Minibinder designs against a Brevundimonas Hpt domain-containing protein

The starting design was a 94-residue minibinder that laid two helices and their connecting loop against the target, an Hpt domain-containing protein from Brevundimonas.

Target sequence: MSGIPEALRARFVERCRADLETLEGRPDQGVLHRLAHGLSGAGGTFGHPEISGAAGRIDDVLADGGEPEPGDLDALADALRAVIRSAG

Starting binder: DEDEDEEEEEEEEEAAEWAELFLENWADRAERAKRSKNGLSREARLADFEFVAEVFEETKRHLRSAFGARSERARELIARLDRIFRETADIAFS

Predicted structure:
């Protein structure tokens, strides 16, 4: 079992729930950039490299002033759903 | 009695494993932030920093609890965490 404190894991799951709701709401690029940047660091830390991967790609594209790929948005949403499902 | 030593050792190793994972992933994030031409808005940086600060503080509390206040390994891990935190703060307020 990982040594991640339960309080931090629970907070990460709550972050994922809030971020999925935001992502499904079709956020503007500024809101999306904040979401992706935060998740790019947090996902892998909590054992979810699929979140960090998709969020990192979105973060990189937005940082360059580009448009995120729909496939990456879908991948991020799917990864967030998986975390929420496994948490309960 | 000897069971206490084994439990402490396992708790320490679990904490160290998570701390190393934490350090690796947040170091990768910091490197991406340095390469970004158009960083996050000030509001977004401040909001993200609040989450990061909470996570860093709780992680340090966990390490101190798991290893004890005089552990050199915990001190070393905390020093590395503090360095990444300072880099994150520098980016957030730059």

On binder helix 1, W18 lay against the target's N-terminal segment, L21, F22, N25 and W26 gathered around target T45, and R29 and R32 hydrogen-bonded to target H37 and S40, respectively. On helix 2, D48 and E54 formed salt bridges with target R15 and R11, while V55 and E58 covered target L8. All structures and binding outcomes here were computed, and none was checked by measurement.

Design 1. Following V55K, the target was predicted to be bound worse than by the starting design. V55 had rested against target L8, and the variant could not be placed reliably. A charged lysine probably suited this hydrophobic spot poorly.

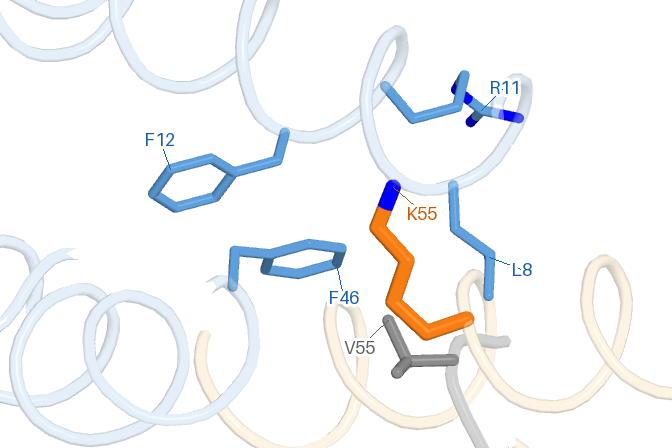
V55K, with the old side chain in gray, the new one in orange, and target L8, R11, F12 and F46 in blue. The close-ups each come from a single predicted structure, whose polar contacts are dashed; the discussion ignores those that don't recur across predictions.

Design 2. Owing to E14Q/A47S/H62E, the modelled complex weakened. E14 had grazed the target's N-terminus, A47 had touched target R34, and H62 had met target P5 and hydrogen-bonded to the backbone of target G3. No dependable pose emerged to show which change mattered.

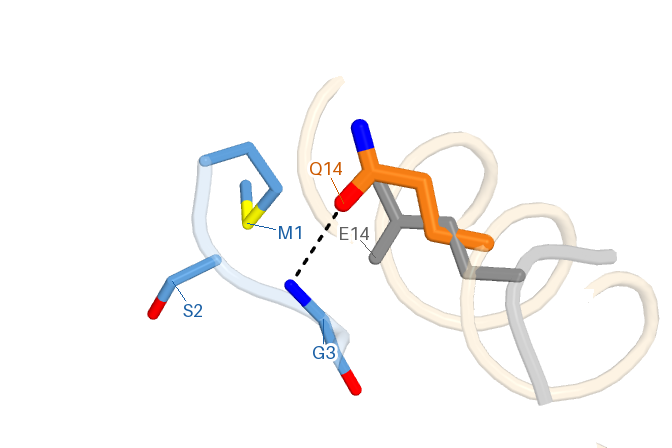
E14Q beside target M1, S2 and G3.

Design 3. The computed verdict on R29Q/L40N/D48E was reduced binding. R29 had hydrogen-bonded to target H37, L40 had covered target H33 and H37, and D48 had paired with target R15. The variant's placement was uncertain, and the three effects could not be separated.

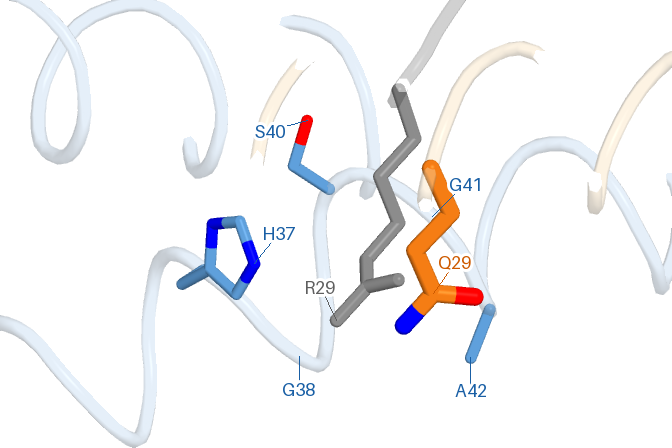
R29Q with target H37, G38, S40, G41 and A42.

Design 4. The binder with N38D/E58K was expected to bind less avidly than the current lead, still the starting design. N38 had skimmed target A63 and E58 had leaned on target L8, but the new contacts were unresolved. Lysine near target R11 may have been repelled, though it was not tested alone.

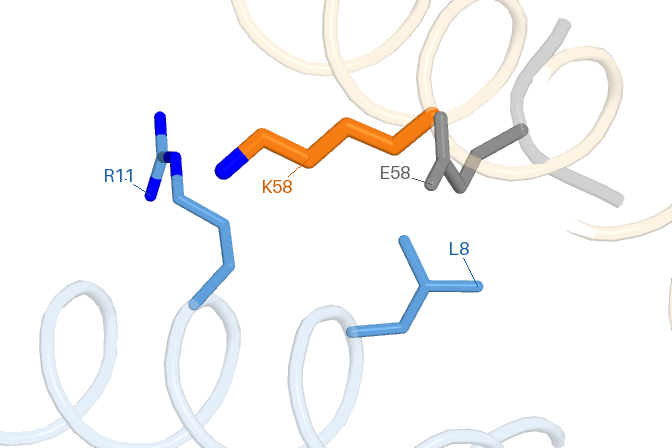
E58K near target L8 and R11.

Design 5. Following A15L/L21H/S36V, the target was predicted to be bound far better, and this became the current lead. L15 reached target P5, where alanine had made no lasting contact, and V36 settled on target A63, which serine had only brushed. H21 touched target T45 less than leucine had. Elsewhere, binder W18 traded target G3, P5 and L8 for target F46. Added hydrophobic contact at two separate sites plausibly helped, but no single change could be credited.

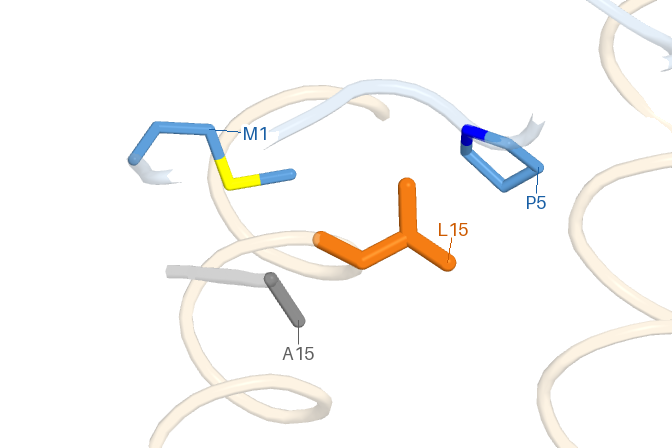
A15L with target M1 and P5.

Design 6. Owing to E14A/D48E, the modelled complex strengthened, and both changes were kept. E48 preserved the salt bridge with target R15 and also reached target G38, while A14 gave up only a faint touch on target M1. Glutamate's extra methylene may have improved the fit, although removing the charge at binder position 14 could also have contributed.

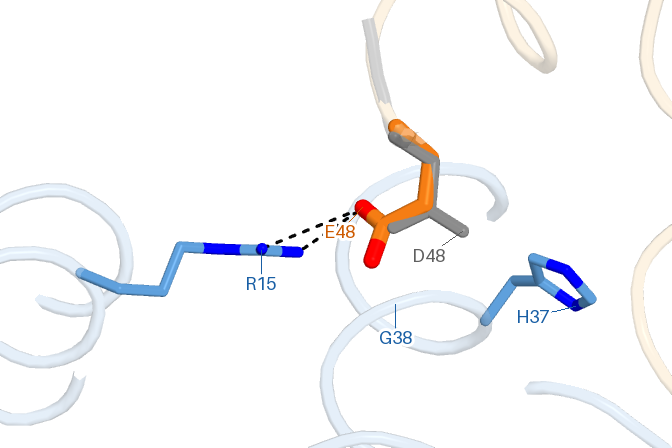
D48E with target R15, H37 and G38.

Design 7. The computed verdict on R29S/N38G was greatly reduced binding. In the current lead, R29 hydrogen-bonded to target S40 and paired with target D59, whereas S29 scarcely reached target G41. G38 lost the packing and backbone hydrogen bond that N38 had made with target A63. Either loss, or glycine loosening the helix end, might have been responsible.

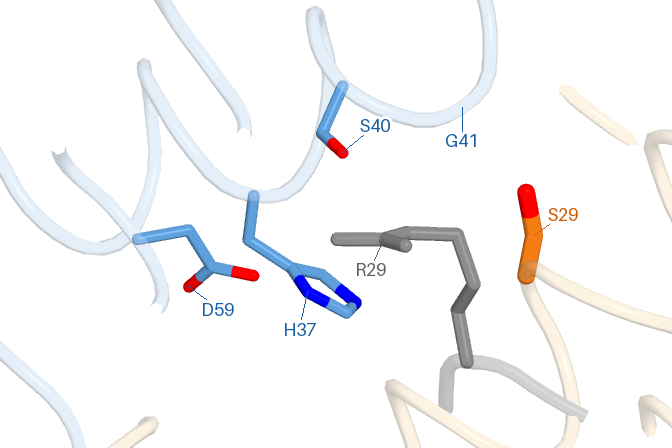
R29S with target H37, S40, G41 and D59.

Design 8. The binder with N25W was expected to bind far less avidly than the current lead. Tryptophan kept asparagine's hydrogen bond to the backbone of target G41 and spread over target G44, T45 and S52. However, the pose shifted, and binder W18 and R29 lost their hydrogen bonds to target T45 and S40. The ring was probably too bulky for this close approach to the target helix.

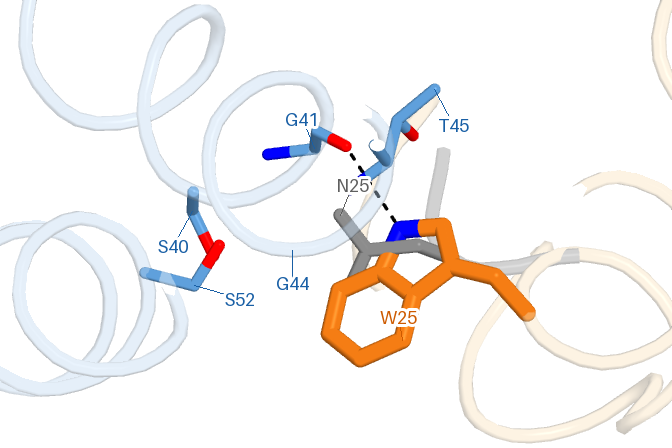
N25W with target S40, G41, G44, T45 and S52, the old binder laid onto the new pose.

Design 9. Following W26Q, the target was predicted to be bound better, and the change was carried forward. W26 no longer had a stable target contact in the current lead, and Q26 only brushed target T45. Binder W18 returned to target G3 and P5 at the expense of packing against target T45 and F46, and H21 gained a hydrogen bond to the backbone of target G44. The benefit seemed indirect, perhaps from letting neighbouring residues resettle.

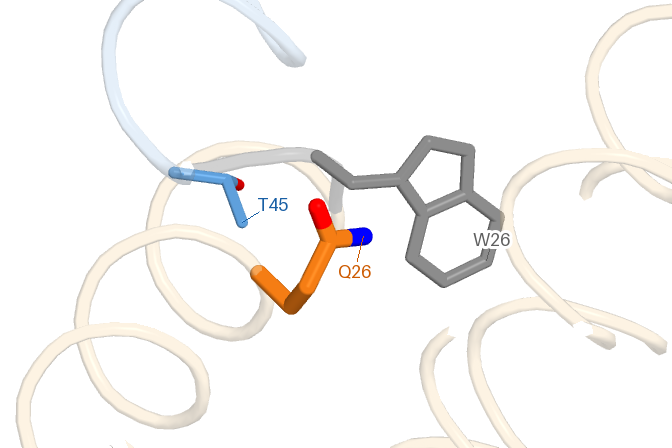
W26Q near target T45, the old binder laid onto the new pose.

Design 10. Owing to A14D/Q26H/N38P, the modelled complex weakened sharply. A14 and Q26 had made only marginal contacts, while N38 had hydrogen-bonded to target H37. Proline lacks both the side-chain amide and a backbone NH and may have distorted the end of helix 1, but there was no trustworthy pose to confirm this.

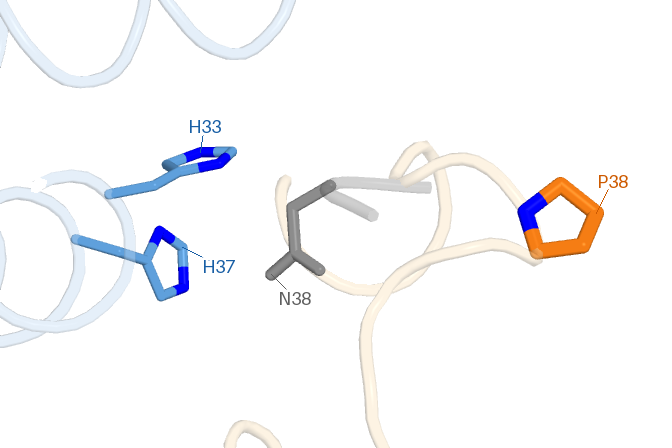
N38P with target H33 and H37, the variant laid onto the earlier design's pose.

Design 11. The computed verdict on W18Y/F51L was much poorer binding. W18 had spanned target M1, G3, I4, P5 and L8 and hydrogen-bonded to the backbone of target T45. F51 had lain against target R11, R15 and F46. The variant found no convincing placement, suggesting that one or both smaller side chains could not cover these surfaces.

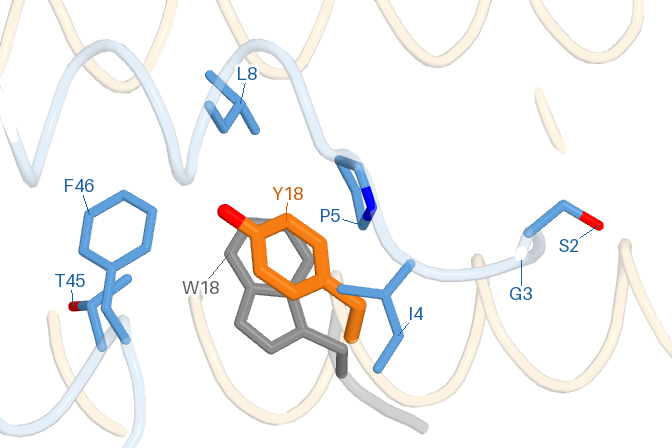
W18Y with target G3, I4, P5, L8, T45 and F46.

Design 12. The binder with A33S was expected to bind about as avidly as the current lead, and the change was not kept. Alanine had no persistent target contact and serine only grazed target H37, consistent with a peripheral position.

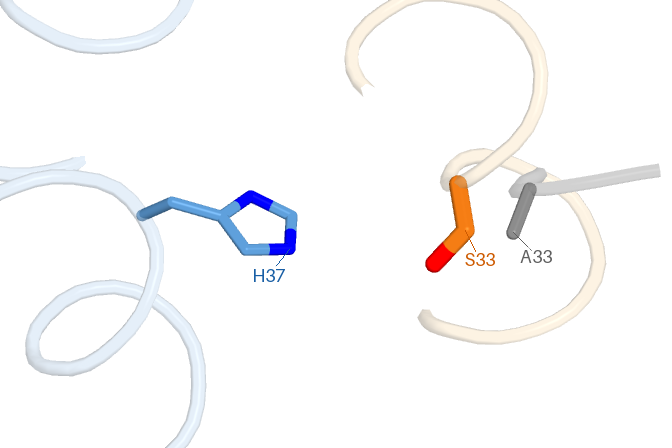
A33S beside target H37.

Design 13. Following L15F/F51A/H62I, the target was predicted to be bound far worse. L15 and H62 had both touched target P5, and F51 had sat against target R11, R15 and F46. The new contacts could not be assigned. Removing the F51 ring likely left a gap, though the other changes may have shared the cost.

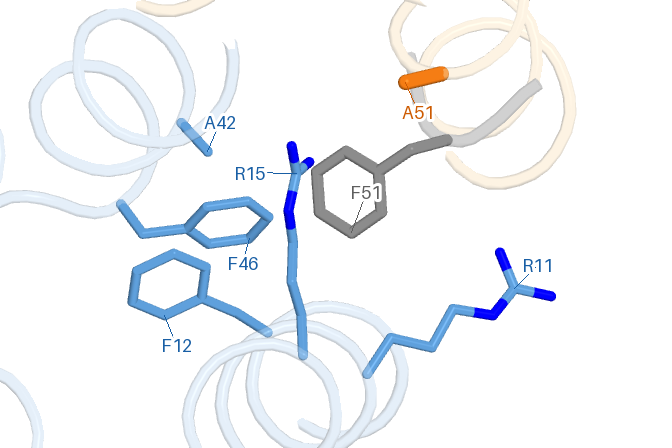
F51A with target R11, F12, R15, A42 and F46.

Design 14. Owing to N25W, now in the background carrying Q26, the modelled complex weakened greatly. Tryptophan touched more of the target, including S52, but lost asparagine's hydrogen bond to target T45. Binder R29 also lost its bond to the backbone of target H37. Broader contact apparently could not replace a compact polar fit.

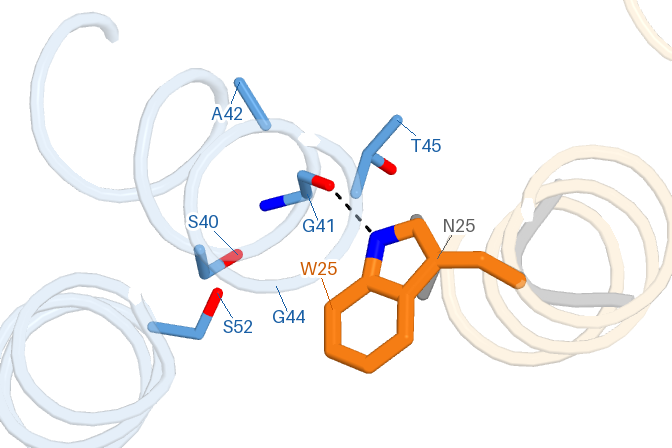
N25W with target S40, G41, A42, G44, T45 and S52.

Design 15. The computed verdict on E48A/E54Q/E58Q was greatly reduced binding. A48 lost the salt bridge with target R15, Q54 held target R11 by a hydrogen bond in place of a salt bridge, and Q58 stayed on target L8. The pose shifted, and binder W18 left target M1, G3 and P5. Lost charge pairing with the two arginines seemed the likeliest cause.

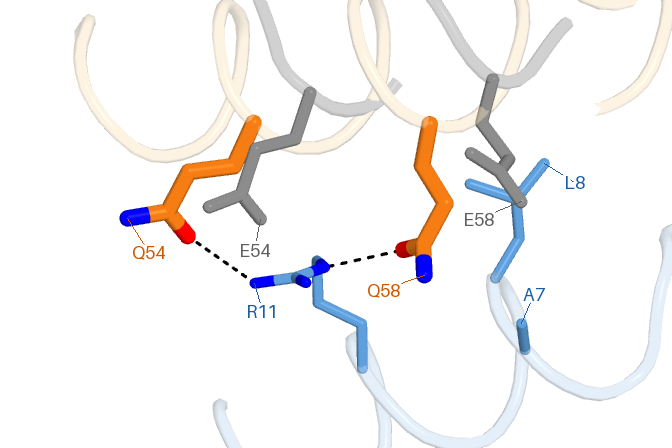
E58Q and E54Q with target A7, L8 and R11.

Design 16. The binder with A19V/R29S/A44S was expected to bind more avidly and became the current lead. V19, like alanine, made no steady contact, and S44 touched target R34 as A44 had. S29 gave up arginine's hydrogen bonds to target H37, while binder R32 gained contact with that histidine and V36 with target A63. The changed residues' own contacts did not explain the gain. R29S was evidently tolerable here, so the loss in design 7 may have reflected N38G or the earlier background.

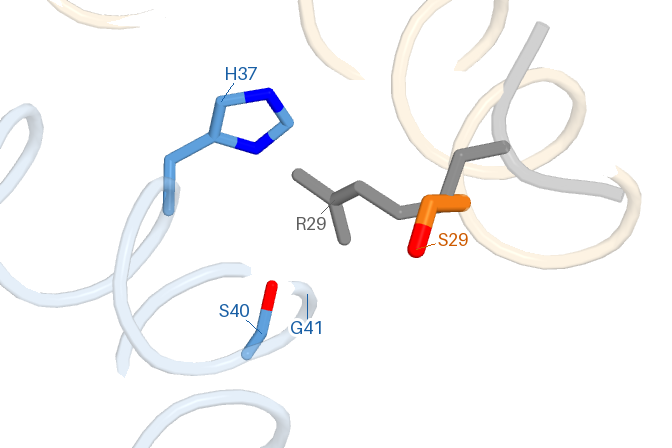
R29S with target H37, S40 and G41.

Design 17. Following N25W/A47Q/E54D, the target was predicted to be bound worse. Q47 gained a hydrogen bond to target R34 and D54 kept the salt bridge with target R11. However, W25 lost asparagine's hydrogen bonds to target G41 and T45, and binder R32 came off target H37. Its earlier results alone made N25W the main suspect.

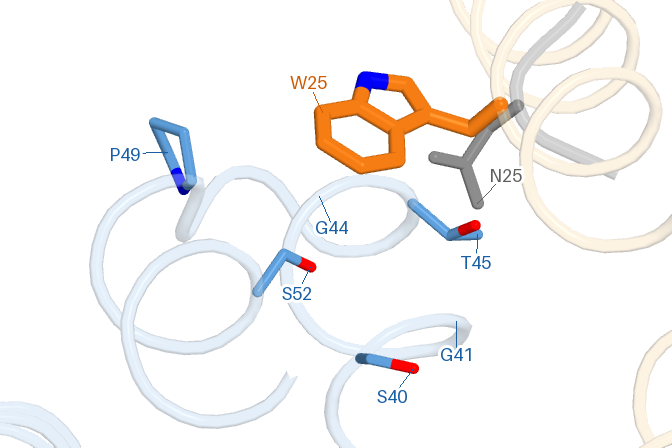
N25W with target S40, G41, G44, T45, P49 and S52.

Design 18. Owing to N25H/E54Y/H62F, the modelled complex weakened sharply. H25 kept the hydrogen bond to target G41 but not that to target T45. Y54 lay on target L8 and R11 without a salt bridge, and F62 touched target A7 as well as P5. The added aromatic contact apparently did not repay the lost polar interactions.

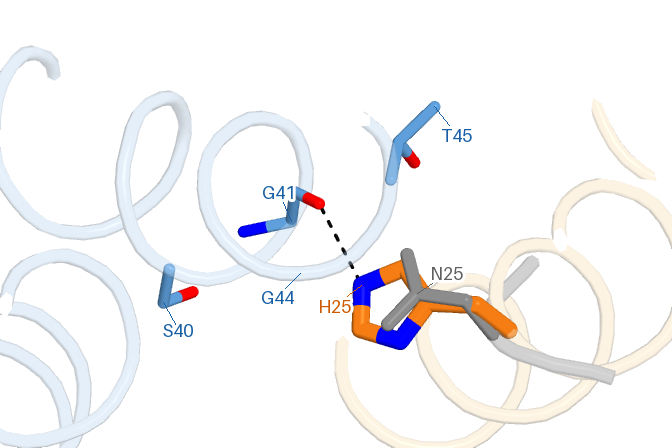
N25H with target S40, G41, G44 and T45.

The best overall was design 16, carrying E14A/A15L/A19V/L21H/W26Q/R29S/S36V/A44S/D48E. It was predicted to bind far better than the start, with a confidently modelled interface.

Final binder: DEDEDEEEEEEEEALAEWVEHFLENQADSAERAKRVKNGLSRESRLAEFEFVAEVFEETKRHLRSAFGARSERARELIARLDRIFRETADIAFS

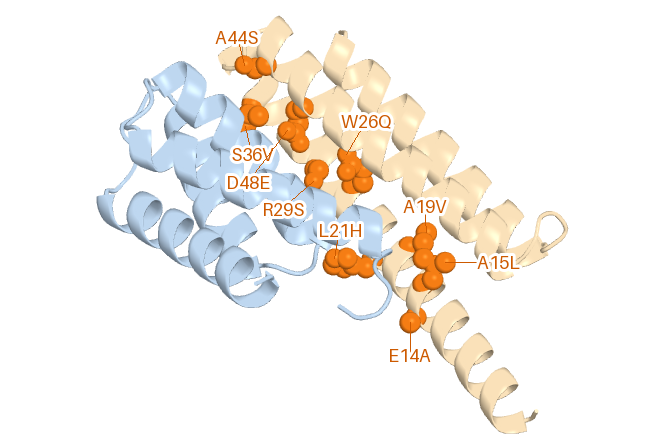
The final complex, with the target in pale blue, the binder in pale orange and side chains that differ from the start as orange spheres.

The predictions favored a binder that covered the target's nonpolar patches: large aromatics at binder positions 18 and 51 for the target's N-terminal segment and F46, and aliphatic side chains at 15, 36 and 55 for target P5, A63 and L8. They also favored acidic residues at binder positions 48 and 54, facing target R15 and R11, and a compact asparagine at 25 to hydrogen-bond with target G41 and T45. In the final model, binder R32 and R35 added salt bridges to the acidic patch at target D59 and D60, and H62 rested on target P5.

Single changes argued against tryptophan at binder positions 25 and 26 and lysine at 55. Combined changes argued, less directly, against shrinking the aromatics at 18 and 51, neutralizing the acids facing the target's arginines, or placing glycine or proline at 38.